# A nanobody against NADH:ubiquinone oxidoreductase

Target, NADH:ubiquinone oxidoreductase from Pseudomonadaceae: MRTIRYALILVPFFLLANNPAFAGACLIESDDDQLPIRLCQQNMTIPDNLFHDSFCQPQIPERSFSITEVESCPAGAYGVCVGARTEGVGYQQSIYYYSDADDAKYLQVYCEDVSDGEWQVPAQ

Starting nanobody, numbered sequentially along its chain: QVQLVESGGGLVQPGGRLRLSCAASGFPYDPYIIQWYRQSPGTERELVAAINRDGTVLDYGDSVKGRFTISRDNAKTTVYLEMNSLKPEDTATYYCSALYEGLFYWGRGTQVTVSS

Predicted complex (target, then binder):
């Protein structure tokens, strides 16, 4: 029981961090097949109401978005900005990118130089 | 309220020149990267040029290197594309794009046609 307790508590720290009691991420997809957008914002430190009301709200002129609340971002991202910060506030999230893989080099620079995040290419 | 407006497109003969402008407004902070892309009917979009907030040129597309120059005027929040030695293959809709808060924002595009 003690060994199982340590294994469950210590080992699943990542699972607890990746599975909060609330919806922990938002999947953002555009309706436009000409310039598709597909990304996912995984909450790390943002209060839940603020995350959903302010961070999961993309604004692109003349486009509509589907915003889907999920517990964690789906597999298949070509790049992830881990721990991205918004300028002027200390809140952090991870941003998973699925569309327009040619943008990866610019997203990496933005992630590291502006957001103070870490760019990672997921193993797949 | 975020807006990108391209201008300066038109019809030009081979060997000619054009200057495109991208005016950015409604951004609380200057976008970190502003880019030009182009797309012809039936093709994928192609990167033309990219410039960061401090005016450092990040990239040129291989097909435009040495002929096109990107520059940025942050006082006017405007990015320019000087296009020289234009070829028929440069015919496309040119889009301005800005990277802001981890998202790319796009204008409606301006048409460039290079023809005799």

Every structure and binding effect described here was computed rather than measured.

## CDR1, CDR2 and the target's helical face

The first variant combined D59N in CDR2 with Y105I in CDR3 and was predicted to impair binding. Neither it nor the starting design could be placed reliably on the target, so no contacts explained the difference. The start remained the incumbent, the best design so far.

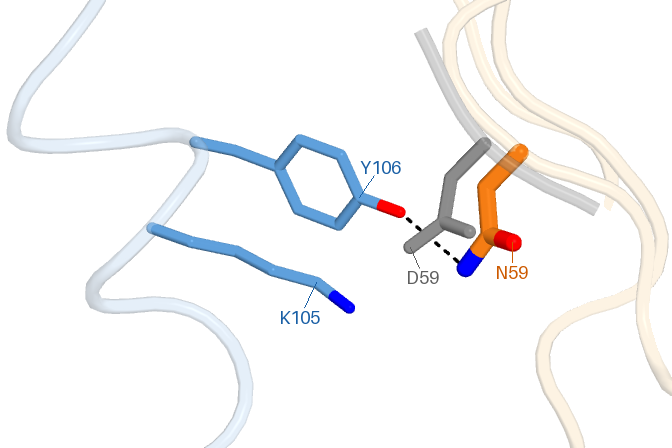
D59N near target Lys105 and Tyr106, with the old side chain in gray, the new one in orange and target residues in blue. Each close-up shows one of several predicted models, with close polar atoms joined by dashes; the text counts only contacts that most of the models share.

Y29S and Y32F, both in CDR1, were predicted to improve binding, and this variant became the incumbent. A well-defined pose emerged, with the binder's Phe32 against target Val109, Tyr110 and Val114, while its Ser29 only grazed target Glu87. Removing a tyrosine's hydroxyl plausibly suited that greasy helical patch, though either mutation could have been responsible.

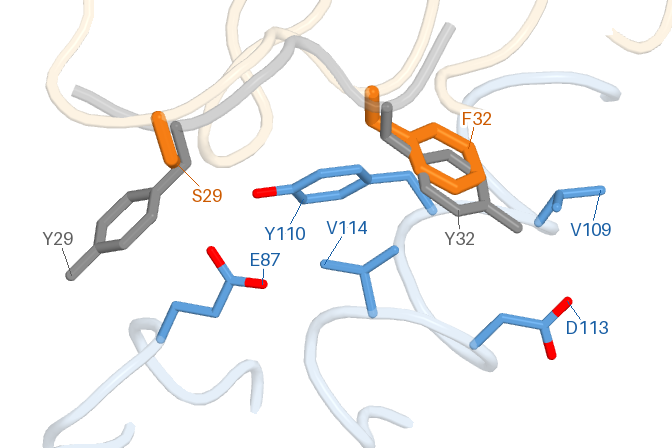
Y32F and Y29S with target Glu87, Val109, Tyr110, Asp113 and Val114.

With D59T in CDR2 and F104V in CDR3, the nanobody was less likely to bind, by the model. In the incumbent, Asp59 formed a salt bridge with target Lys105 and a hydrogen bond with target Tyr106, while the binder's Phe104 lay against target Asp103 and Leu107. Threonine lacks the charge and valine the broad ring, and either loss might explain why the pose became uncertain.

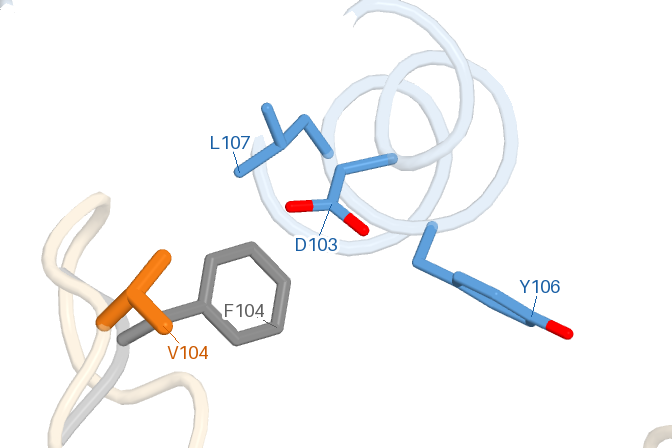
F104V, laid onto the earlier design's pose, with target Asp103, Tyr106 and Leu107.

Pairing F32M with D59Q was predicted to impair binding severely, and again no reliable pose was found. A flexible methionine replaced the ring resting on target Val109, Tyr110 and Val114, and a neutral glutamine replaced the salt-bridge partner of target Lys105. Every variant that had removed the charge at binder position 59 had fared worse, although each carried a second mutation.

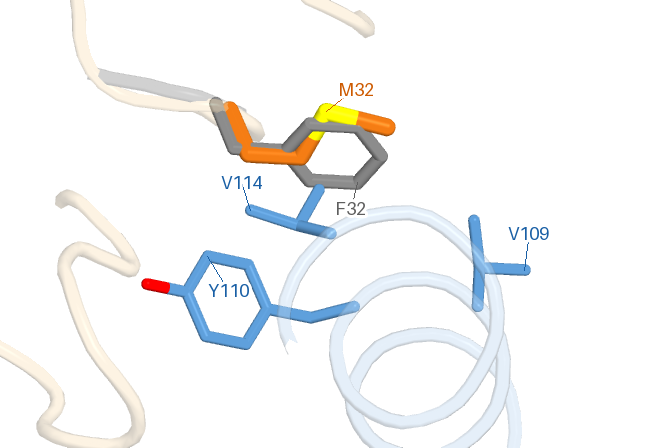
F32M with target Val109, Tyr110 and Val114.

## Around target Asp103, Tyr106 and Tyr110

Q35R in CDR1 and G102F in CDR3 made the nanobody far more likely to bind, by the model, and both were carried forward. The binder's Gln35 had rested against target Tyr106; Arg35 kept that contact and added a salt bridge to target Asp103, pairing a long, positive side chain with an acid. The binder's Gly102 had made backbone hydrogen bonds to target Tyr97 and Tyr110. Phe102 retained the bond to Tyr97 and laid its ring against target Ala84, Ile95, Tyr110 and Ser115.

The pose also shifted. Binder Leu103, Phe104 and Tyr105 gained contacts with target Ile37, Tyr106 and Leu35, respectively. Binder Tyr37 lost its hydrogen bond to target Asp103, and binder Arg45 and Tyr95 left target Leu35. With so much changing, neither mutation could claim the gain alone.

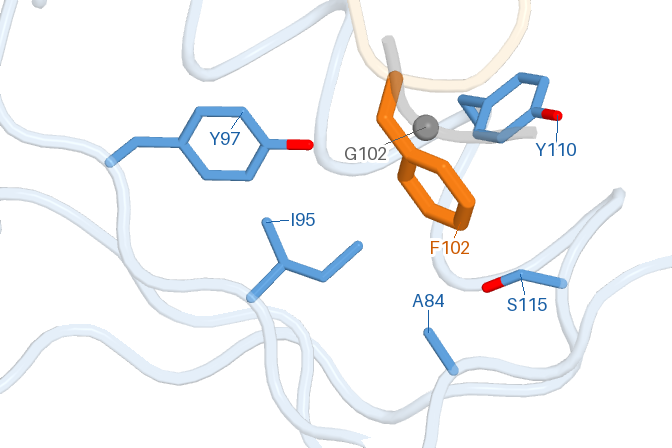
G102F with target Ala84, Ile95, Tyr97, Tyr110 and Ser115.

A50P in CDR2 together with F104Y was far less likely to bind, by the model, and the incumbent stood. The binder's Ala50 had touched target Tyr106, and its Phe104 had nestled against target Asp103, Tyr106 and Leu107. The variant could not be positioned with confidence. Proline may have distorted the backbone, or the added hydroxyl may have fitted poorly.

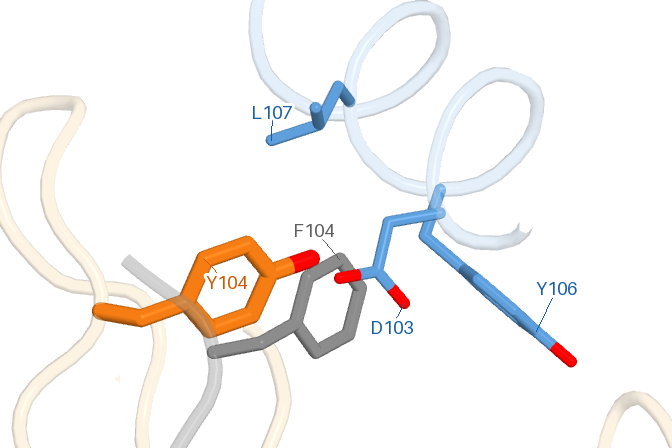
F104Y with target Asp103, Tyr106 and Leu107.

The model predicted that L58N in CDR2, combined with F104V, would greatly impair binding. Binder Leu58 and Phe104 had both pressed against target Tyr106, and the variant had no dependable pose. A polar asparagine and a short valine would each offer that ring less nonpolar surface, a possible reason for the loss.

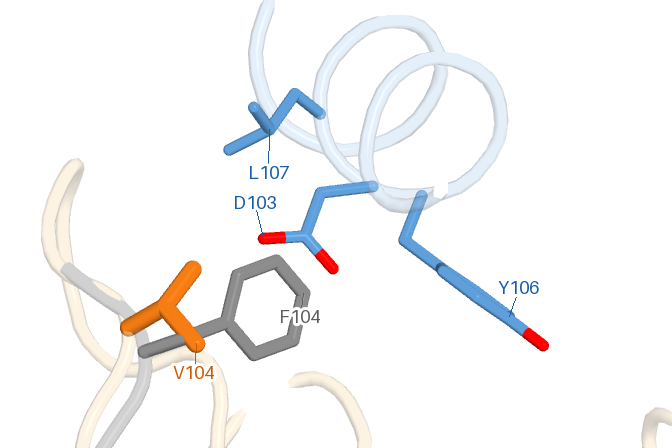
F104V with target Asp103, Tyr106 and Leu107.

F32S with F102R left predicted binding about the same, so the incumbent was kept. Of Phe32's target partners, Ser32 held only Tyr110, though neighboring binder Ile33 picked up target Val109. Arg102 stayed against target Ile95 and traded Phe102's other contacts for a hydrogen bond to target Gln41. Either the changes offset each other or neither ring was essential in this pose.

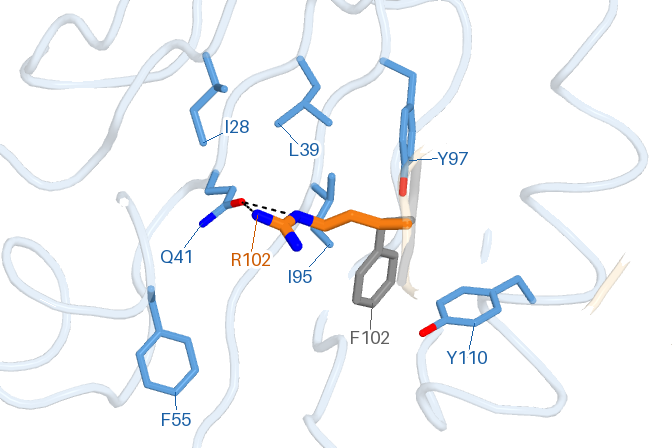
F102R with target residues including Leu39, Gln41, Ile95, Tyr97 and Tyr110.

The CDR3 pair L99I and F104N was predicted to impair binding sharply. The binder's Leu99 had contacted target Tyr106 and Tyr110, whereas Ile99 met Leu107 and Tyr110. Asn104 hydrogen-bonded to target Asp103 but gave up the ring's packing. Binder Ile33 gained target Val109, yet binder Leu58 lost target Tyr106, and binder Phe102 lost its backbone bond to target Tyr97. A new polar contact apparently could not repay the stripping of nonpolar cover from Tyr106.

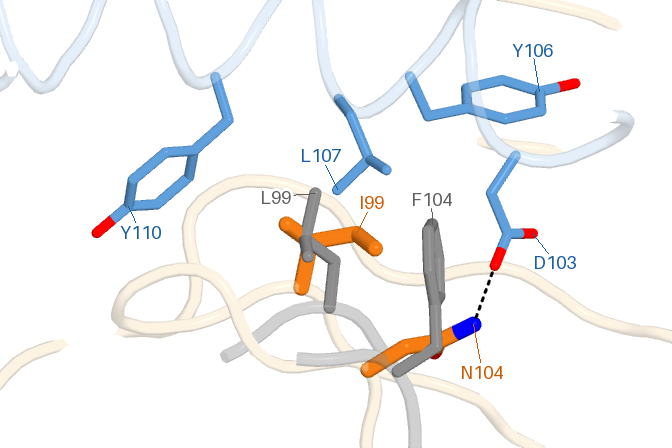
F104N and L99I with target Asp103, Tyr106, Leu107 and Tyr110.

## CDR3 and the target's strands and loops

L103I, alone in CDR3, was predicted to improve binding and gave a new incumbent. The binder's Leu103 had lain against target Leu35 and Ile37, while Ile103 reached Leu39 on a target strand instead. Here the credit belonged to a single mutation. Both residues are hydrophobic and equal in size, so isoleucine's branching close to the backbone presumably fitted this surface better.

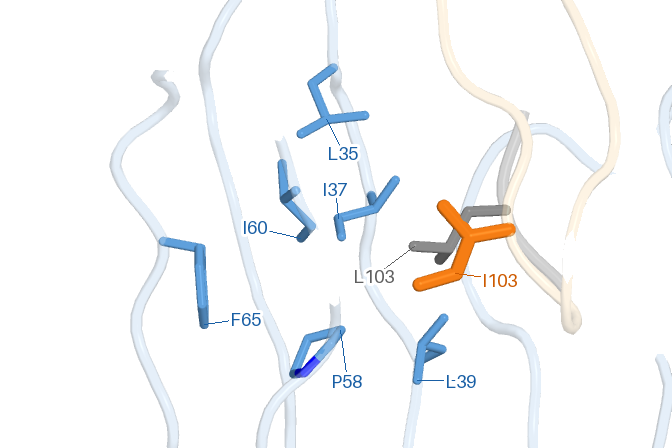
L103I with target residues including Leu35, Ile37, Leu39 and Ile60.

A variant carrying F102I and Y105G was less likely to bind, by the model. Binder Ile102 touched target Leu39 and Ile95 but lacked Phe102's other contacts, including the backbone bond to target Tyr97. Binder Tyr105 had only brushed target Leu35, Gln59 and Ile60, and Gly105 was similarly marginal beside target Gln34 and Leu35. Binder Ile103 gained target Ile60, while binder Leu99 lost target Leu107. That loss, or glycine loosening the loop, might have mattered, but the contacts did not settle it.

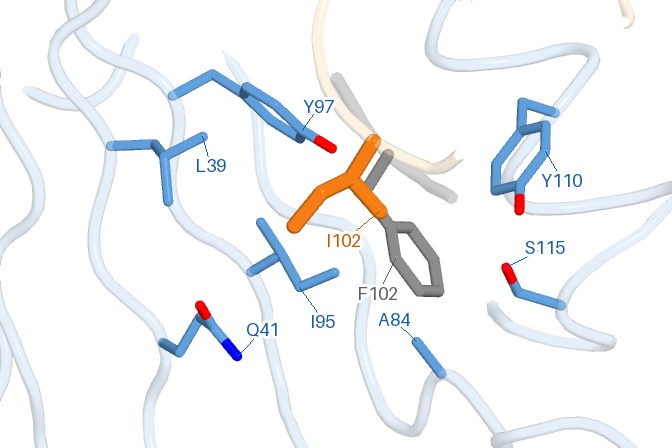
F102I with target residues including Leu39, Ala84, Ile95, Tyr97 and Tyr110.

## The helical face and the neighboring Gln34 loop

S29A and F104W were together predicted to impair binding. Binder Ser29 had no stable contact by then, and Ala29 merely skimmed target Glu87. Trp104 kept target Asp103 and Tyr106 and added a hydrogen bond to Asp103, but lost Leu107. Binder Arg35 also slipped off target Tyr106.

In the framework, Trp106 and Arg108 stopped packing against target Gln34. Binder Gln39 hydrogen-bonded to it instead, and binder Arg45 gained a contact with target Leu35 and a salt bridge to target Asp100. The larger ring may have nudged the nanobody into a less favorable seating.

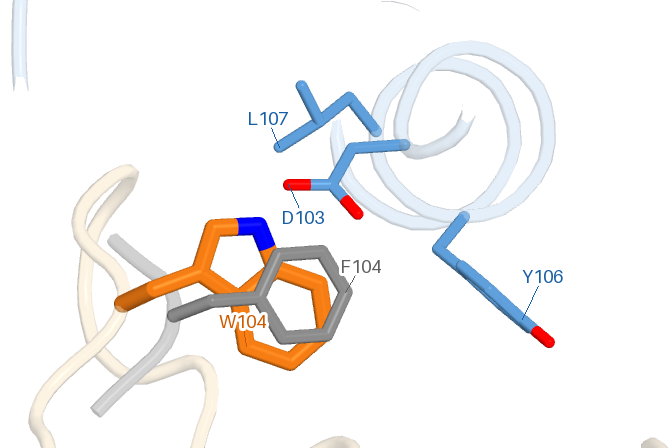
F104W with target Asp103, Tyr106 and Leu107.

Combining I33T in CDR1 with F104P made the nanobody much less likely to bind, by the model. Thr33 touched target Tyr106 as Ile33 had, but Pro104 left the helical face and only grazed target Ile37 and Leu39. Binder Trp106 and Arg108 again came away from target Gln34. Binder Tyr37, Arg45 and Tyr95 found target Asp103, Asp100 and Leu35, respectively, seemingly poor compensation for the missing phenyl ring.

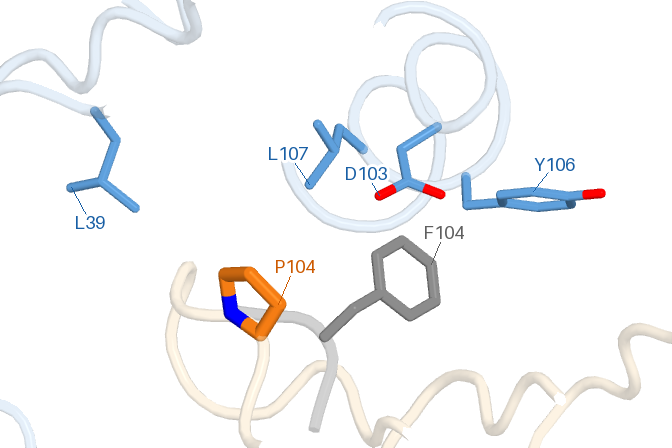
F104P with target Leu39, Asp103, Tyr106 and Leu107.

For the CDR1 mutations I33F and R35V, the prediction was a large impairment of binding. Both original residues had rested on target Tyr106, and the variant had no trustworthy pose. Valine could not replace Arg35's salt bridge to target Asp103, and phenylalanine may have crowded the space that isoleucine had filled.

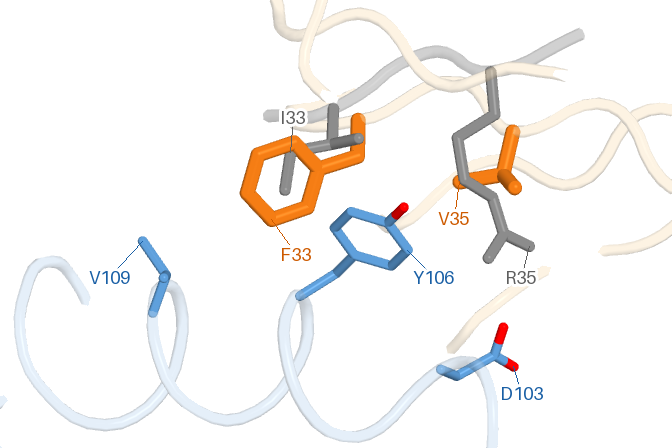
I33F and R35V with target Asp103, Tyr106 and Val109.

E101R and F104K, both in CDR3, were predicted to impair binding heavily. Binder Glu101 had made only slight contact with target Thr86 and Tyr110, and Arg101 gained a backbone hydrogen bond to Tyr110. Lys104 formed salt bridges with target Asp100 and Asp103 but abandoned target Tyr106 and Leu107. Binder Trp106 moved onto target Leu35, and both it and binder Arg108 lost their packing with target Gln34. Even well-matched charges seemed unable to substitute for nonpolar contact at position 104.

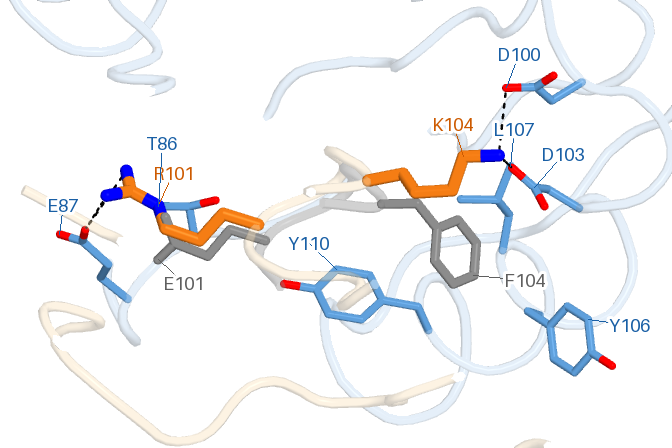
F104K and E101R with target residues including Asp100, Asp103, Tyr106, Leu107 and Tyr110.

With I34M in CDR1 and F102G in CDR3, the nanobody was more likely to bind, by the model, and this variant became the incumbent. Neither Ile34 nor Met34 touched the target consistently. Gly102 gave up Phe102's packing and backbone bond, retaining only faint contact with target Tyr97, Leu107 and Tyr110. The contacts did not explain the gain. However, the dispensable ring suggested that Arg35 had contributed more to the earlier advance with Q35R and G102F.

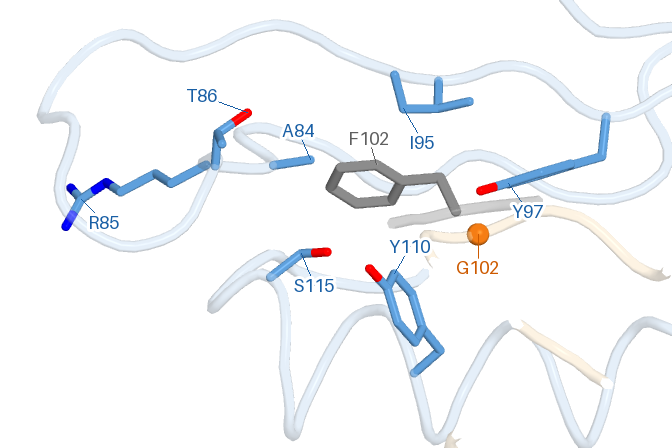
F102G with target residues including Ala84, Ile95, Tyr97, Tyr110 and Ser115.

## What the target wanted from a binder

That last variant was the best overall, with a confidently modelled interface and predicted binding far better than the start's. It carried Y29S, Y32F, I34M, Q35R and L103I, with position 102 back at glycine.

Final nanobody: QVQLVESGGGLVQPGGRLRLSCAASGFPSDPFIMRWYRQSPGTERELVAAINRDGTVLDYGDSVKGRFTISRDNAKTTVYLEMNSLKPEDTATYYCSALYEGIFYWGRGTQVTVSS

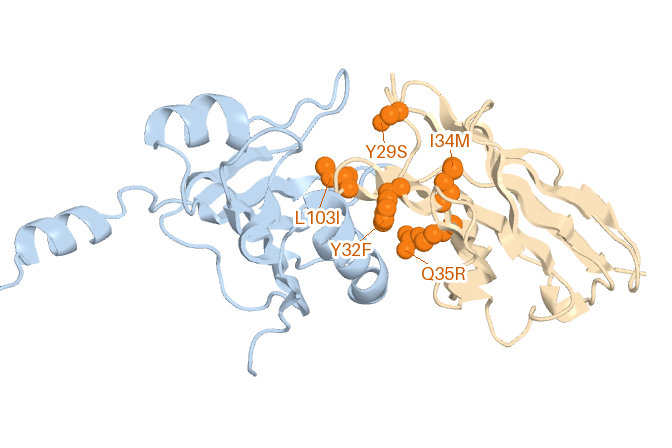
The final complex, with the target in pale blue, the binder in pale orange and side chains that differ from the start as orange spheres.

The predictions favored nonpolar cover for the target's helical face. Binder Ile33, Ala50, Leu58 and Phe104 surrounded target Tyr106, and binder Leu99 met target Leu107 and Tyr110. Binder Phe32 covered target Val109, Tyr110 and Val114, although serine was tolerated there in one pairing. Beside this patch, the model preferred complementary charges: binder Arg35 for target Asp103, and binder Asp59 for target Lys105.

The framework also contributed, with Trp106 and Arg108 holding target Gln34, and Gln1 and Val2 meeting target Glu62 and Arg63. In CDR3, isoleucine was favored over leucine at position 103, though its contact with target Leu39 was not evident in the final model. Position 102 needed no large side chain.

The predictions argued against removing the charge of binder Arg35 or Asp59, and against disturbing the residues around target Tyr106. Most consistently, they favored keeping binder Phe104. Every variant with a smaller, larger, polar or charged replacement fared worse, though always with a second mutation present.